Student: The target is ribose-phosphate diphosphokinase from Rickettsia: MKILAGSSNKLLASRLAIALNIKYIEPRITYFNDSEIKVEIQESFHNEDIIIVQSTSKPVNDRLIELFLLVDAAKKAGANRIILVMPYFGYARQDNINSQNIIPAKLIADFLEKLGVNHVITIDLHSDKIEKFFNIPVSKS

The starting minibinder is: EEESVEDVLRYFQRRLRRVRRRHPDRFRGHSGRLALLIIAVVFVLLLFLAERRGSPEGFREIREMFDEALDNFDEEEEREERRRRRR

Structure prediction before any mutation:
């Protein structure tokens, strides 16, 4: 089991790795001139469970795209299970089913599931409705 | 003499290692690892928040709550082991 740190929570990720006594991994995250995000993992995860630590806080959209790229890169590196520690979920406020047929929180949950996230651990879900958008297990504190 | 964040993190590490060693079959599977991961996440986040507020007196309380959470986990595992042996 290894920790893969997103750029928004490196300190939390490193402290969690210490508490669990597991390897801490920082991917190489760079930006092109047009703000495209590049994510590189220089290690094989050969059938290991990977814990990705990333909040989708400000800037929310960049953090989300980075998260999607991290999940995909971990799967391609050979991860067995992907557990997402997401202390803050951006777009959680946009969970109202009464809005005109667009629920961005559900869309993001569907993307995470499709990409291969097996479990989500979060602290600050705006409402219990968000849990219902995930078809994979969600644990909240 | 004051307890640092590092001291509390190393305490968490020792306690989690001890629980894993007491229940080795539980931690071969995904569900056991997930339970301790959730506990570790919650308490590392609480420790982080206490540090940001400049409240090192809260570190002792957080450590005590962590101990209670792991003691409850141990008690649940021992009850499950006794049930299996009787059946």
């Amino acid at each position: 089991m290894k920790i893969l740190a997103g750029s928004s929570n490196k300190l939390l990720a490193s402290r969690l790795a210490i508490a669990l006594n597991i390897k801490y991994i920082e991917p190489r995250i760079t930006y092109f001139n047009d703000s495209e995000i590049k994510v590189e993992i220089q290690e094989s995860f050969h059938n290991e469970d990977i814990i990705i630590v990333q909040s989708t806080s400000k800037p929310v959209n960049d953090r989300l795209i980075e998260l999607f790229l991290l999940v995909d890169a971990a799967k391609k590196a050979g991860a067995n299970r992907i557990i997402l520690v997401m202390p803050y979920f951006g777009y959680a406020r946009q969970d109202n089913i009464n809005s005109q047929n667009i629920i961005p929180a559900k869309l993001i949950a569907d993307f995470l599931e499709k990409l291969g996230v097996n479990h989500v651990i979060t602290i600050d879900l705006h409402s219990d409705k968000i849990e219902k958008f995930f078809n994979i297990p969600v644990s909240k504190s | 003499e004051e307890e640092s964040v590092e001291d509390v993190l190393r305490y968490f590490q020792r306690r989690l290692r001890r629980v894993r060693r007491r229940h080795p079959d539980r931690f071969r599977g995904h569900s056991g690892r997930l339970a301790l991961l959730i506990i570790a996440v919650v308490f590392v986040l609480l420790l982080f928040l206490a540090e940001r507020r400049g409240s090192p007196e809260g570190f002792r309380e957080i450590r005590e709550m962590f101990d209670e959470a792991l003691d409850n986990f141990d008690e649940e595992e021992e009850r499950e082991e006794r049930r299996r042996r009787r059946r």

Tutor: All the structures and outcomes here come from computational predictions of the interface, not from measurements.

Student: The first candidate is Q13F/I38L/L45F. Binder Gln13 hydrogen-bonds to the target's Ile18 backbone, Ile38 touches target Ile121 and Ser139, and Leu45 meets target Leu12, Pro87 and Ile123. Do these swaps reduce predicted binding?

Tutor: Yes, they reduce it sharply, so the starting design stays the parent. Phe13 cannot make the hydrogen bond, Leu38 loses target Ile121, and Phe45 adds bulk without finding new partners. Any of these could contribute.

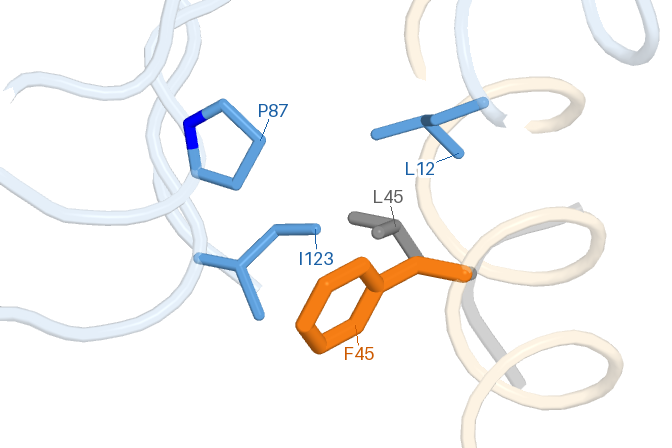
L45F, with the old side chain in gray, the new one in orange, and target Leu12, Pro87 and Ile123 in blue. Only one of the repeated predictions is pictured each time, with dashes for its possible hydrogen bonds; some don't hold up in repeat predictions, and the text doesn't count them.

Student: On binder helix 3, Arg33 forms a salt bridge with target Asp49, and Leu37 rests against target Ile51, Ile83 and Ile121. Would R33K/L37V outcompete the parent?

Tutor: Yes, the prediction is that it would, and it becomes the parent. Lys33 now lies against target Met1, while Val37 meets target Met1, Leu20 and Ile51. The shorter valine may seat the helix better on this hydrophobic surface, though the swaps share the credit.

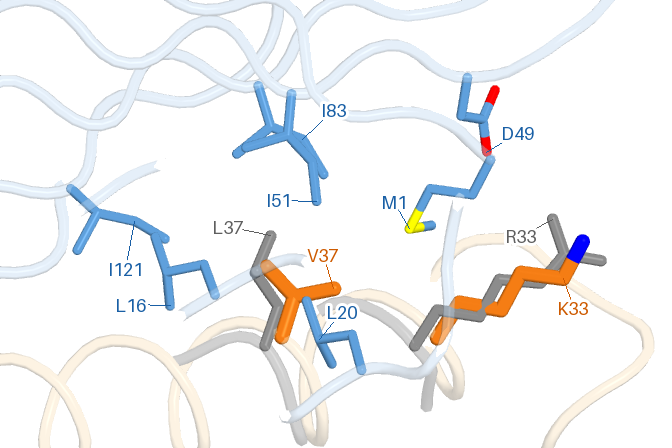
R33K/L37V among target Met1, Leu20, Asp49, Ile51, Ile83 and Ile121.

Student: Binder Ile38 touches target Ile121, Val44 touches target Arg15 and Leu16, and Phe48 grazes target Leu11 and Arg15. Tell me whether I38M/V44I/F48Y gains or loses affinity.

Tutor: It loses predicted affinity. Met38 adds target His119 and Tyr48 hydrogen-bonds to target Asn9, but Ile44 loses target Arg15. All the new side chains are longer or bulkier, so they may disturb the fit more than their new contacts repay.

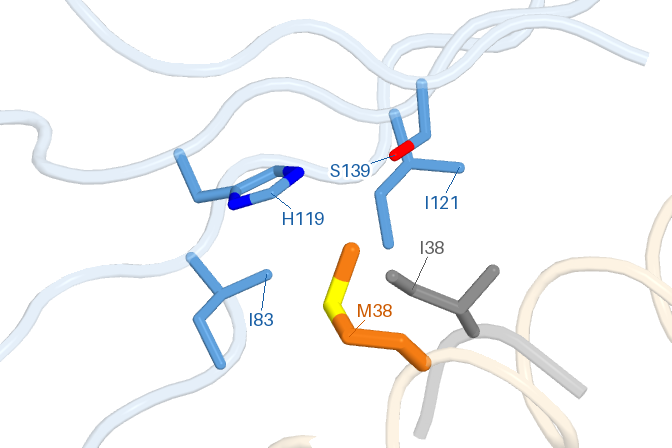
I38M beside target Ile83, His119, Ile121 and Ser139.

Student: Binder Val37 meets target Met1, Leu20 and Ile51, and Glu51 pairs with target Arg15. How does V37L/E51D compare with the parent in affinity?

Tutor: It is predicted to fall short. Leu37 returns to target Ile51, Ile83 and Ile121, and Asp51 keeps the salt bridge. That fits a preference for something small at binder position 37, although the shorter acid could also cost something.

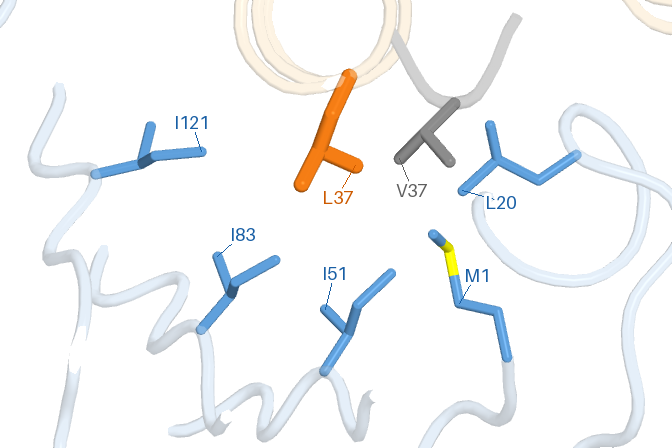
V37L with target Met1, Leu20, Ile51, Ile83 and Ile121.

Student: Q13E/L16I/V37A changes that valine, the hydrogen-bonding Gln13, and binder Leu16, which brushes target Ala19 and Leu20. Is this a worse binder than the parent?

Tutor: No, it is expected to bind about the same, and the parent stays. Ala37 keeps target Met1 and Leu20, and Ile16 remains peripheral. Glu13 still touches target Ala19 and Asn21 but loses the hydrogen bond, suggesting that the bond is dispensable.

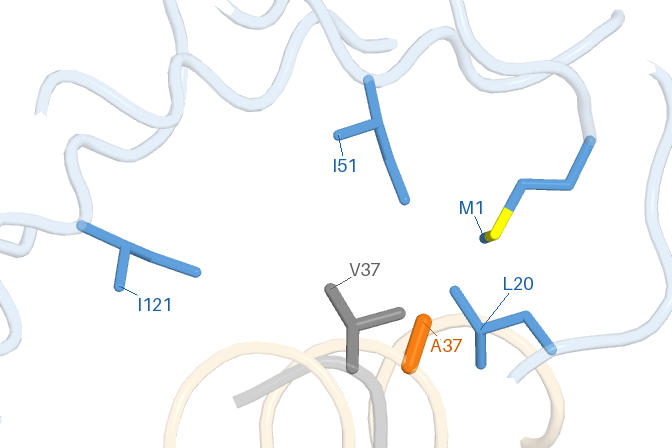
V37A with target Met1, Leu20, Ile51 and Ile121.

Student: Binder Gln13 sits against target Ile18, Ala19 and Asn21, while Leu36 just reaches target Leu20. Characterise the binding outcome of Q13T/L36N.

Tutor: Severely impaired binding, as modelled. The binder cannot be placed reliably, so there are no new contacts to read. Threonine and asparagine both suit helices less well than the residues they replace, which might unsettle the binder itself.

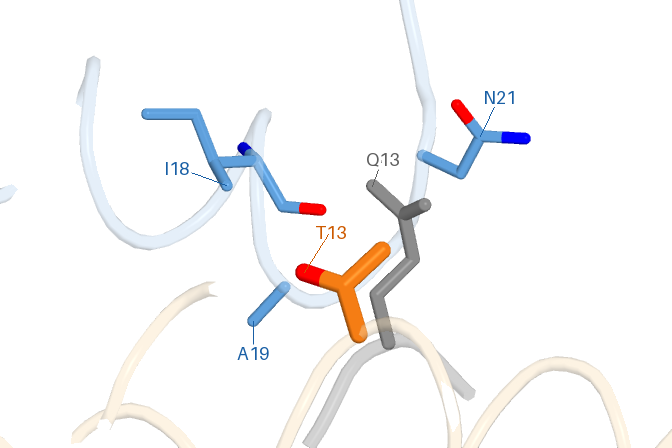
Q13T laid onto the parent's pose, near target Ile18, Ala19 and Asn21.

Student: Q13L/A40M changes the same glutamine and binder Ala40, which lies against target Leu20. Does it reduce binding?

Tutor: Yes, predicted binding drops steeply, and no dependable complex emerges. Methionine may be too long for the space alanine occupies, but its effect cannot be separated from that of Leu13.

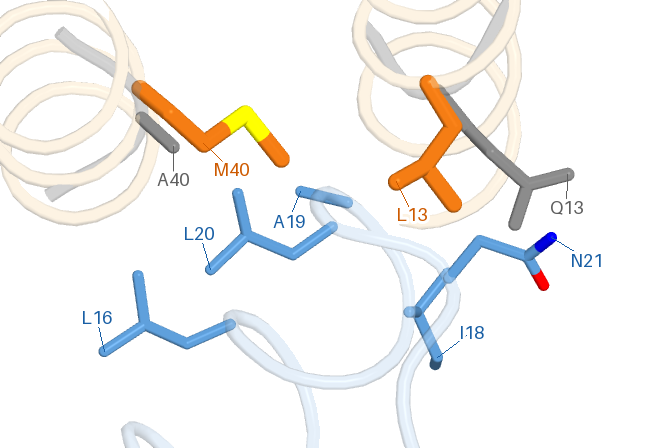
Q13L/A40M laid onto the parent's pose, near target Leu16, Ile18, Ala19, Leu20 and Asn21.

Student: Binder Arg20 skims target Leu20, and Glu51 has its salt bridge to target Arg15. Would R20K/E51R outcompete the parent?

Tutor: No, it is predicted to lose by a wide margin, with its placement uncertain. R20K preserves charge, whereas E51R puts a positive side chain near target Arg15, so repulsion is a plausible cause.

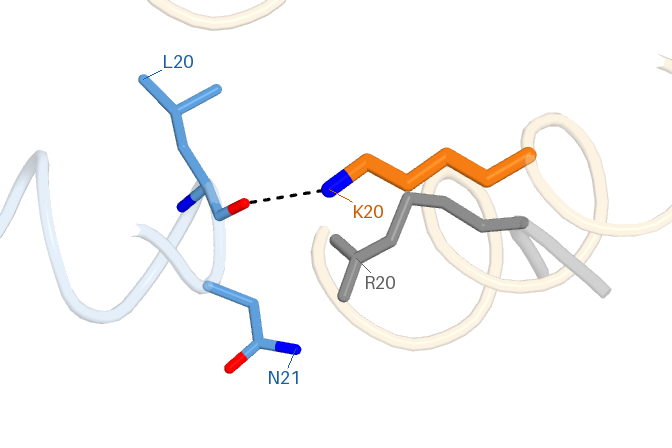
R20K near target Leu20 and Asn21.

Student: R20K/K33E repeats the swap near target Leu20 and reverses the charge of binder Lys33, which touches target Met1. Does it gain or lose affinity?

Tutor: Neither; computed affinity is essentially unchanged, and the parent stays. Glu33 still touches target Met1, while Lys20 has no lasting contact. Charge seems to matter little at position 33, and the tolerance of R20K points to E51R as the previous candidate's problem.

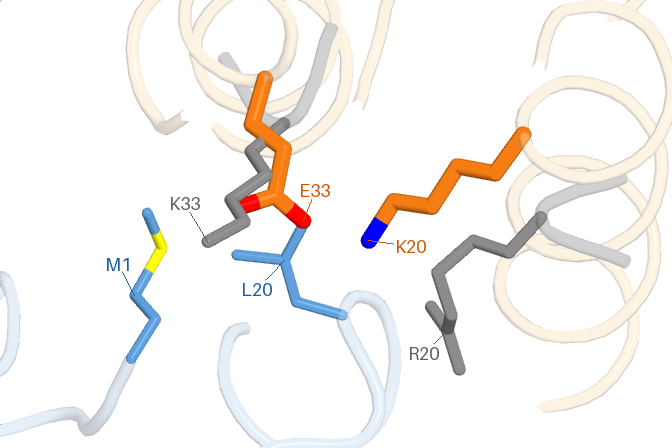
R20K/K33E beside target Met1 and Leu20.

Student: Binder Leu45 meets target Leu12, Pro87 and Ile123, while Phe48 only grazes target Leu11 and Arg15. I would like to know how L45S/F48I compares with the parent in affinity.

Tutor: It outperforms the parent in the prediction and replaces it. Ile48 settles against target Leu11, Leu12 and Arg15, and binder Val44 gains target Leu12, although Ser45 makes only faint contact. Together, the smaller side chains may let helix 3 lie more snugly along the target helix.

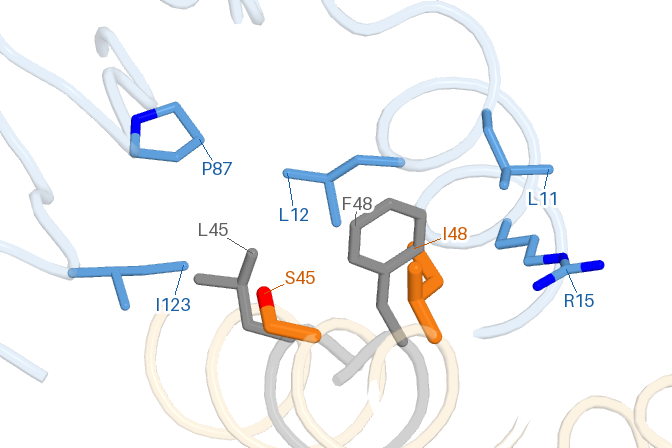
L45S/F48I with target Leu11, Leu12, Arg15, Pro87 and Ile123.

Student: Binder Val41 sits among target Leu16, Val85 and Ile121, and Arg52 brushes target Leu11. Is the binder worse after V41N/R52K?

Tutor: Yes, it is expected to bind far worse, with no trustworthy arrangement on the target. Asparagine probably pays heavily for burying its polar amide among hydrocarbon side chains. The conservative swap at the edge is a less likely cause.

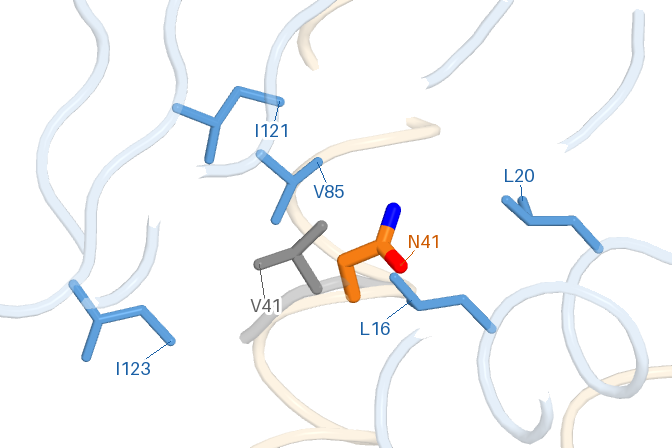
V41N laid onto the parent's pose, among target Leu16, Leu20, Val85, Ile121 and Ile123.

Student: On binder helix 1, Val5 touches target Arg15 and Arg10 just reaches target Ile18. Characterise the outcome of V5A/R10Q.

Tutor: Little change in predicted binding, so the parent stays. Ala5 loosens its contact, Gln10 remains marginal, and binder Arg20 gains a hydrogen bond to the target's Leu20 backbone. These positions may contribute little, or small gains may offset the loss.

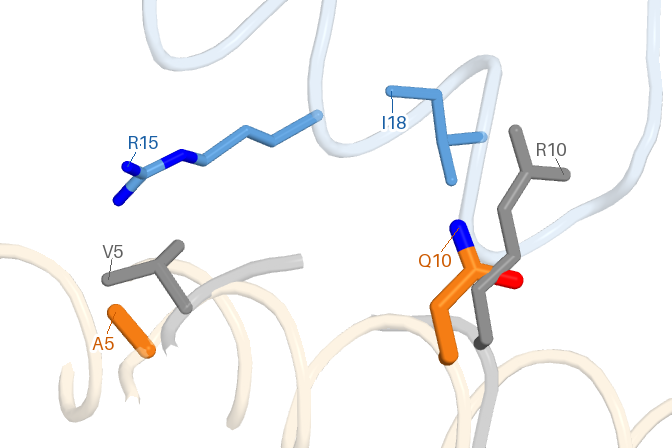
V5A/R10Q beside target Arg15 and Ile18.

Student: Binder Leu16 lightly touches target Ala19 and Leu20, and Val41 occupies that hydrophobic patch around target Val85. Does L16F/V41W reduce binding?

Tutor: Yes, modelled binding falls greatly, and the complex is too uncertain to assign contacts. Tryptophan is probably too large for the valine's site despite being hydrophobic, though Phe16 could add to the trouble.

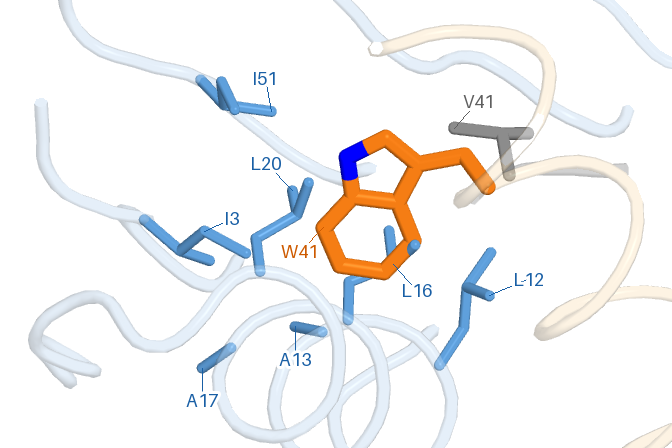
V41W laid onto the parent's pose, among target Ile3, Leu12, Leu16, Leu20 and Ile51.

Student: Binder Leu34 touches target Ile83 and His119, Ile38 touches target Ile121 and Ser139, and Arg63, on helix 4, has no regular target partner. Would L34A/I38H/R63K outcompete the parent?

Tutor: Yes, it is predicted to, and it becomes the parent. His38 keeps the isoleucine's partners and hydrogen-bonds to the target's Lys140 backbone. Ala34 retains target His119, which now also hydrogen-bonds with binder His30. Histidine may suit the polar backbone of this target strand while alanine makes room, but no swap is isolated.

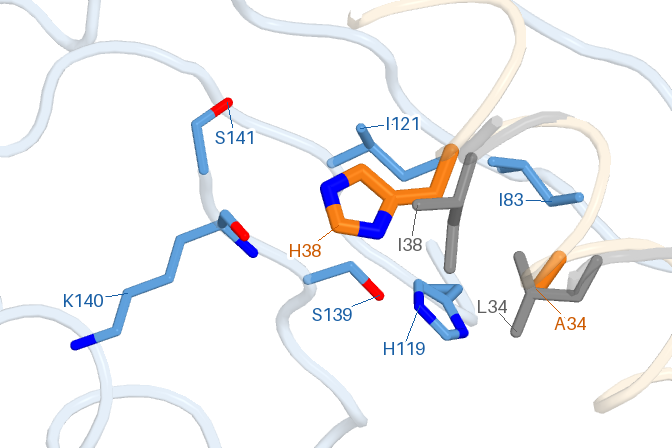
L34A/I38H with target Ile83, His119, Ile121, Ser139 and Lys140.

Student: Binder Gln13 bonds to the target's Ile18 backbone, and Ile48 meets target Leu11, Leu12 and Arg15. Tell me whether Q13E/I48E gains or loses affinity.

Tutor: Neither; predicted affinity holds, and the parent stays. Glu13 again gives up the hydrogen bond. Glu48 loses target Leu11 but forms a salt bridge with target Arg15, which may compensate.

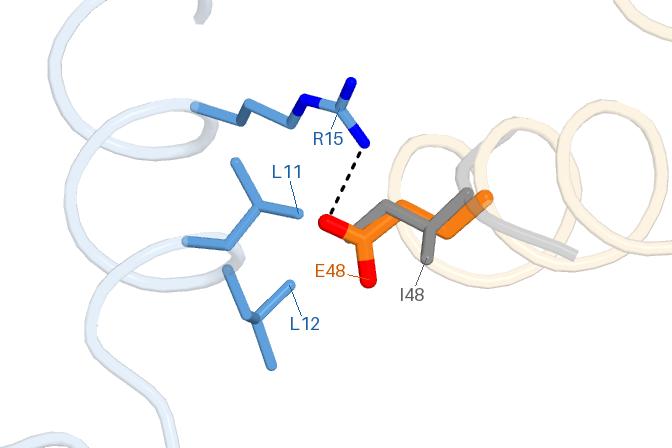
I48E beside target Leu11, Leu12 and Arg15.

Student: Binder Ala34 rests on target His119, and Leu36 skims target Leu20. How does A34V/L36R compare with the parent?

Tutor: It falls short in computed affinity. Val34 adds target Ile83 and Arg36 makes only glancing contacts, while binder His30 loses target His119 and Ile48 loses target Arg15. Extra bulk at 34 may shift the helix, or position 36 may dislike polar residues.

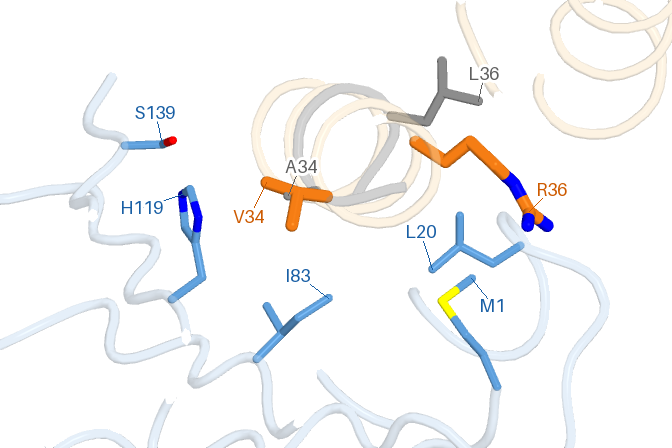
A34V/L36R with target Met1, Leu20, Ile83, His119 and Ser139.

Student: Binder His30 touches target Arg81, Ile83 and His119, Val41 meets target Leu16, Val85 and Ile121, and Phe43 has no stable target contact. Is the binder worse after H30P/V41A/F43G?

Tutor: No, it is predicted to bind about the same, and the parent stays. Pro30 keeps only target Arg81, Ala41 keeps only target Leu16, and Gly43 stays off the interface. The contacts do not explain why this costs so little, but position 41 apparently tolerates shrinking.

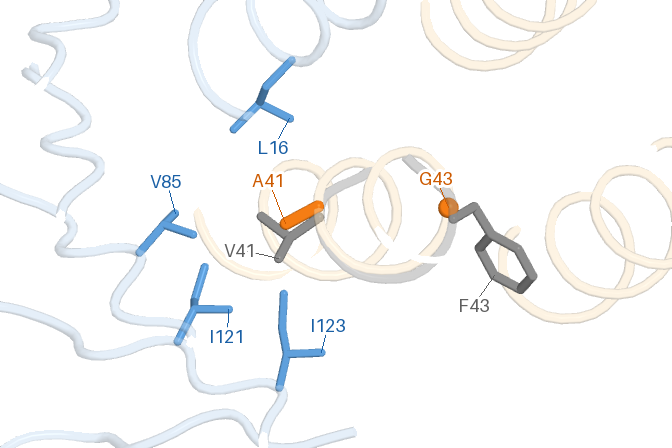
V41A/F43G with target Leu16, Val85, Ile121 and Ile123.

Student: Binder Glu1 has no consistent target partner, while His30 hydrogen-bonds to target His119. Characterise the outcome of E1P/H30P.

Tutor: Essentially unchanged binding, as modelled, so neither swap is kept. Pro1 finds no partner, and Pro30 again touches only target Arg81. The histidine's hydrogen bond therefore seems to add little.

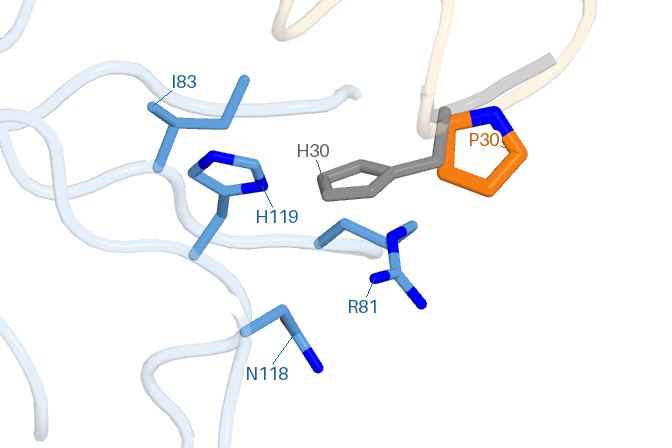
H30P near target Arg81, Ile83, Asn118 and His119.

Student: Which design is best overall?

Tutor: The one combining R33K/L37V, L45S/F48I and L34A/I38H/R63K. It is predicted to bind far better than the start, with a confidently modelled interface. Its sequence is: EEESVEDVLRYFQRRLRRVRRRHPDRFRGHSGKAALVHIAVVFVSLLILAERRGSPEGFREIKEMFDEALDNFDEEEEREERRRRRR

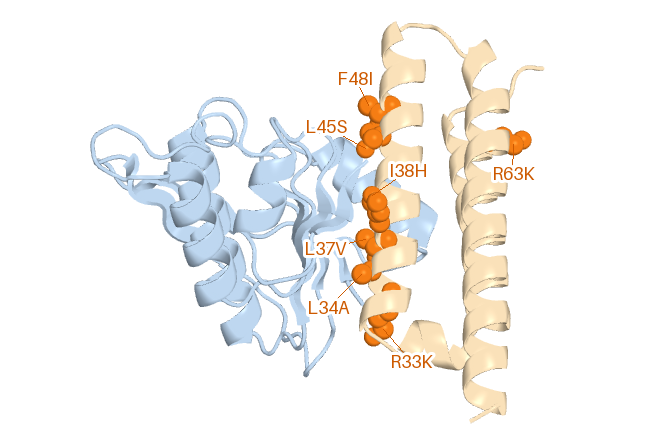
The final complex, with the target in pale blue, the binder in pale orange, and side chains that differ from the start as orange spheres.

Student: What does this target want from a binder?

Tutor: The predictions favor a helix that lays compact, nonpolar side chains across the target's hydrophobic face. Binder Val37, Ala40, Val41, Val44 and Ile48 carry that contact, covering target Leu12, Leu16, Leu20, Val85 and Ile121. Small residues at binder positions 34 and 45 accompany the gains, though every swap comes in company, so individual credit is an inference.

Around this core, they favor binder His38 reaching the target's Lys140 backbone and an acid at 51 facing target Arg15. Glutamine or glutamate suits binder position 13, while 5, 10, 30 and 33 look forgiving. The predictions argue against bulky side chains at 37, 40, 41 and 45, polar residues at 36 or 41, and a positive charge at 51. Here, close fit appears to count for more than larger side chains or extra contacts.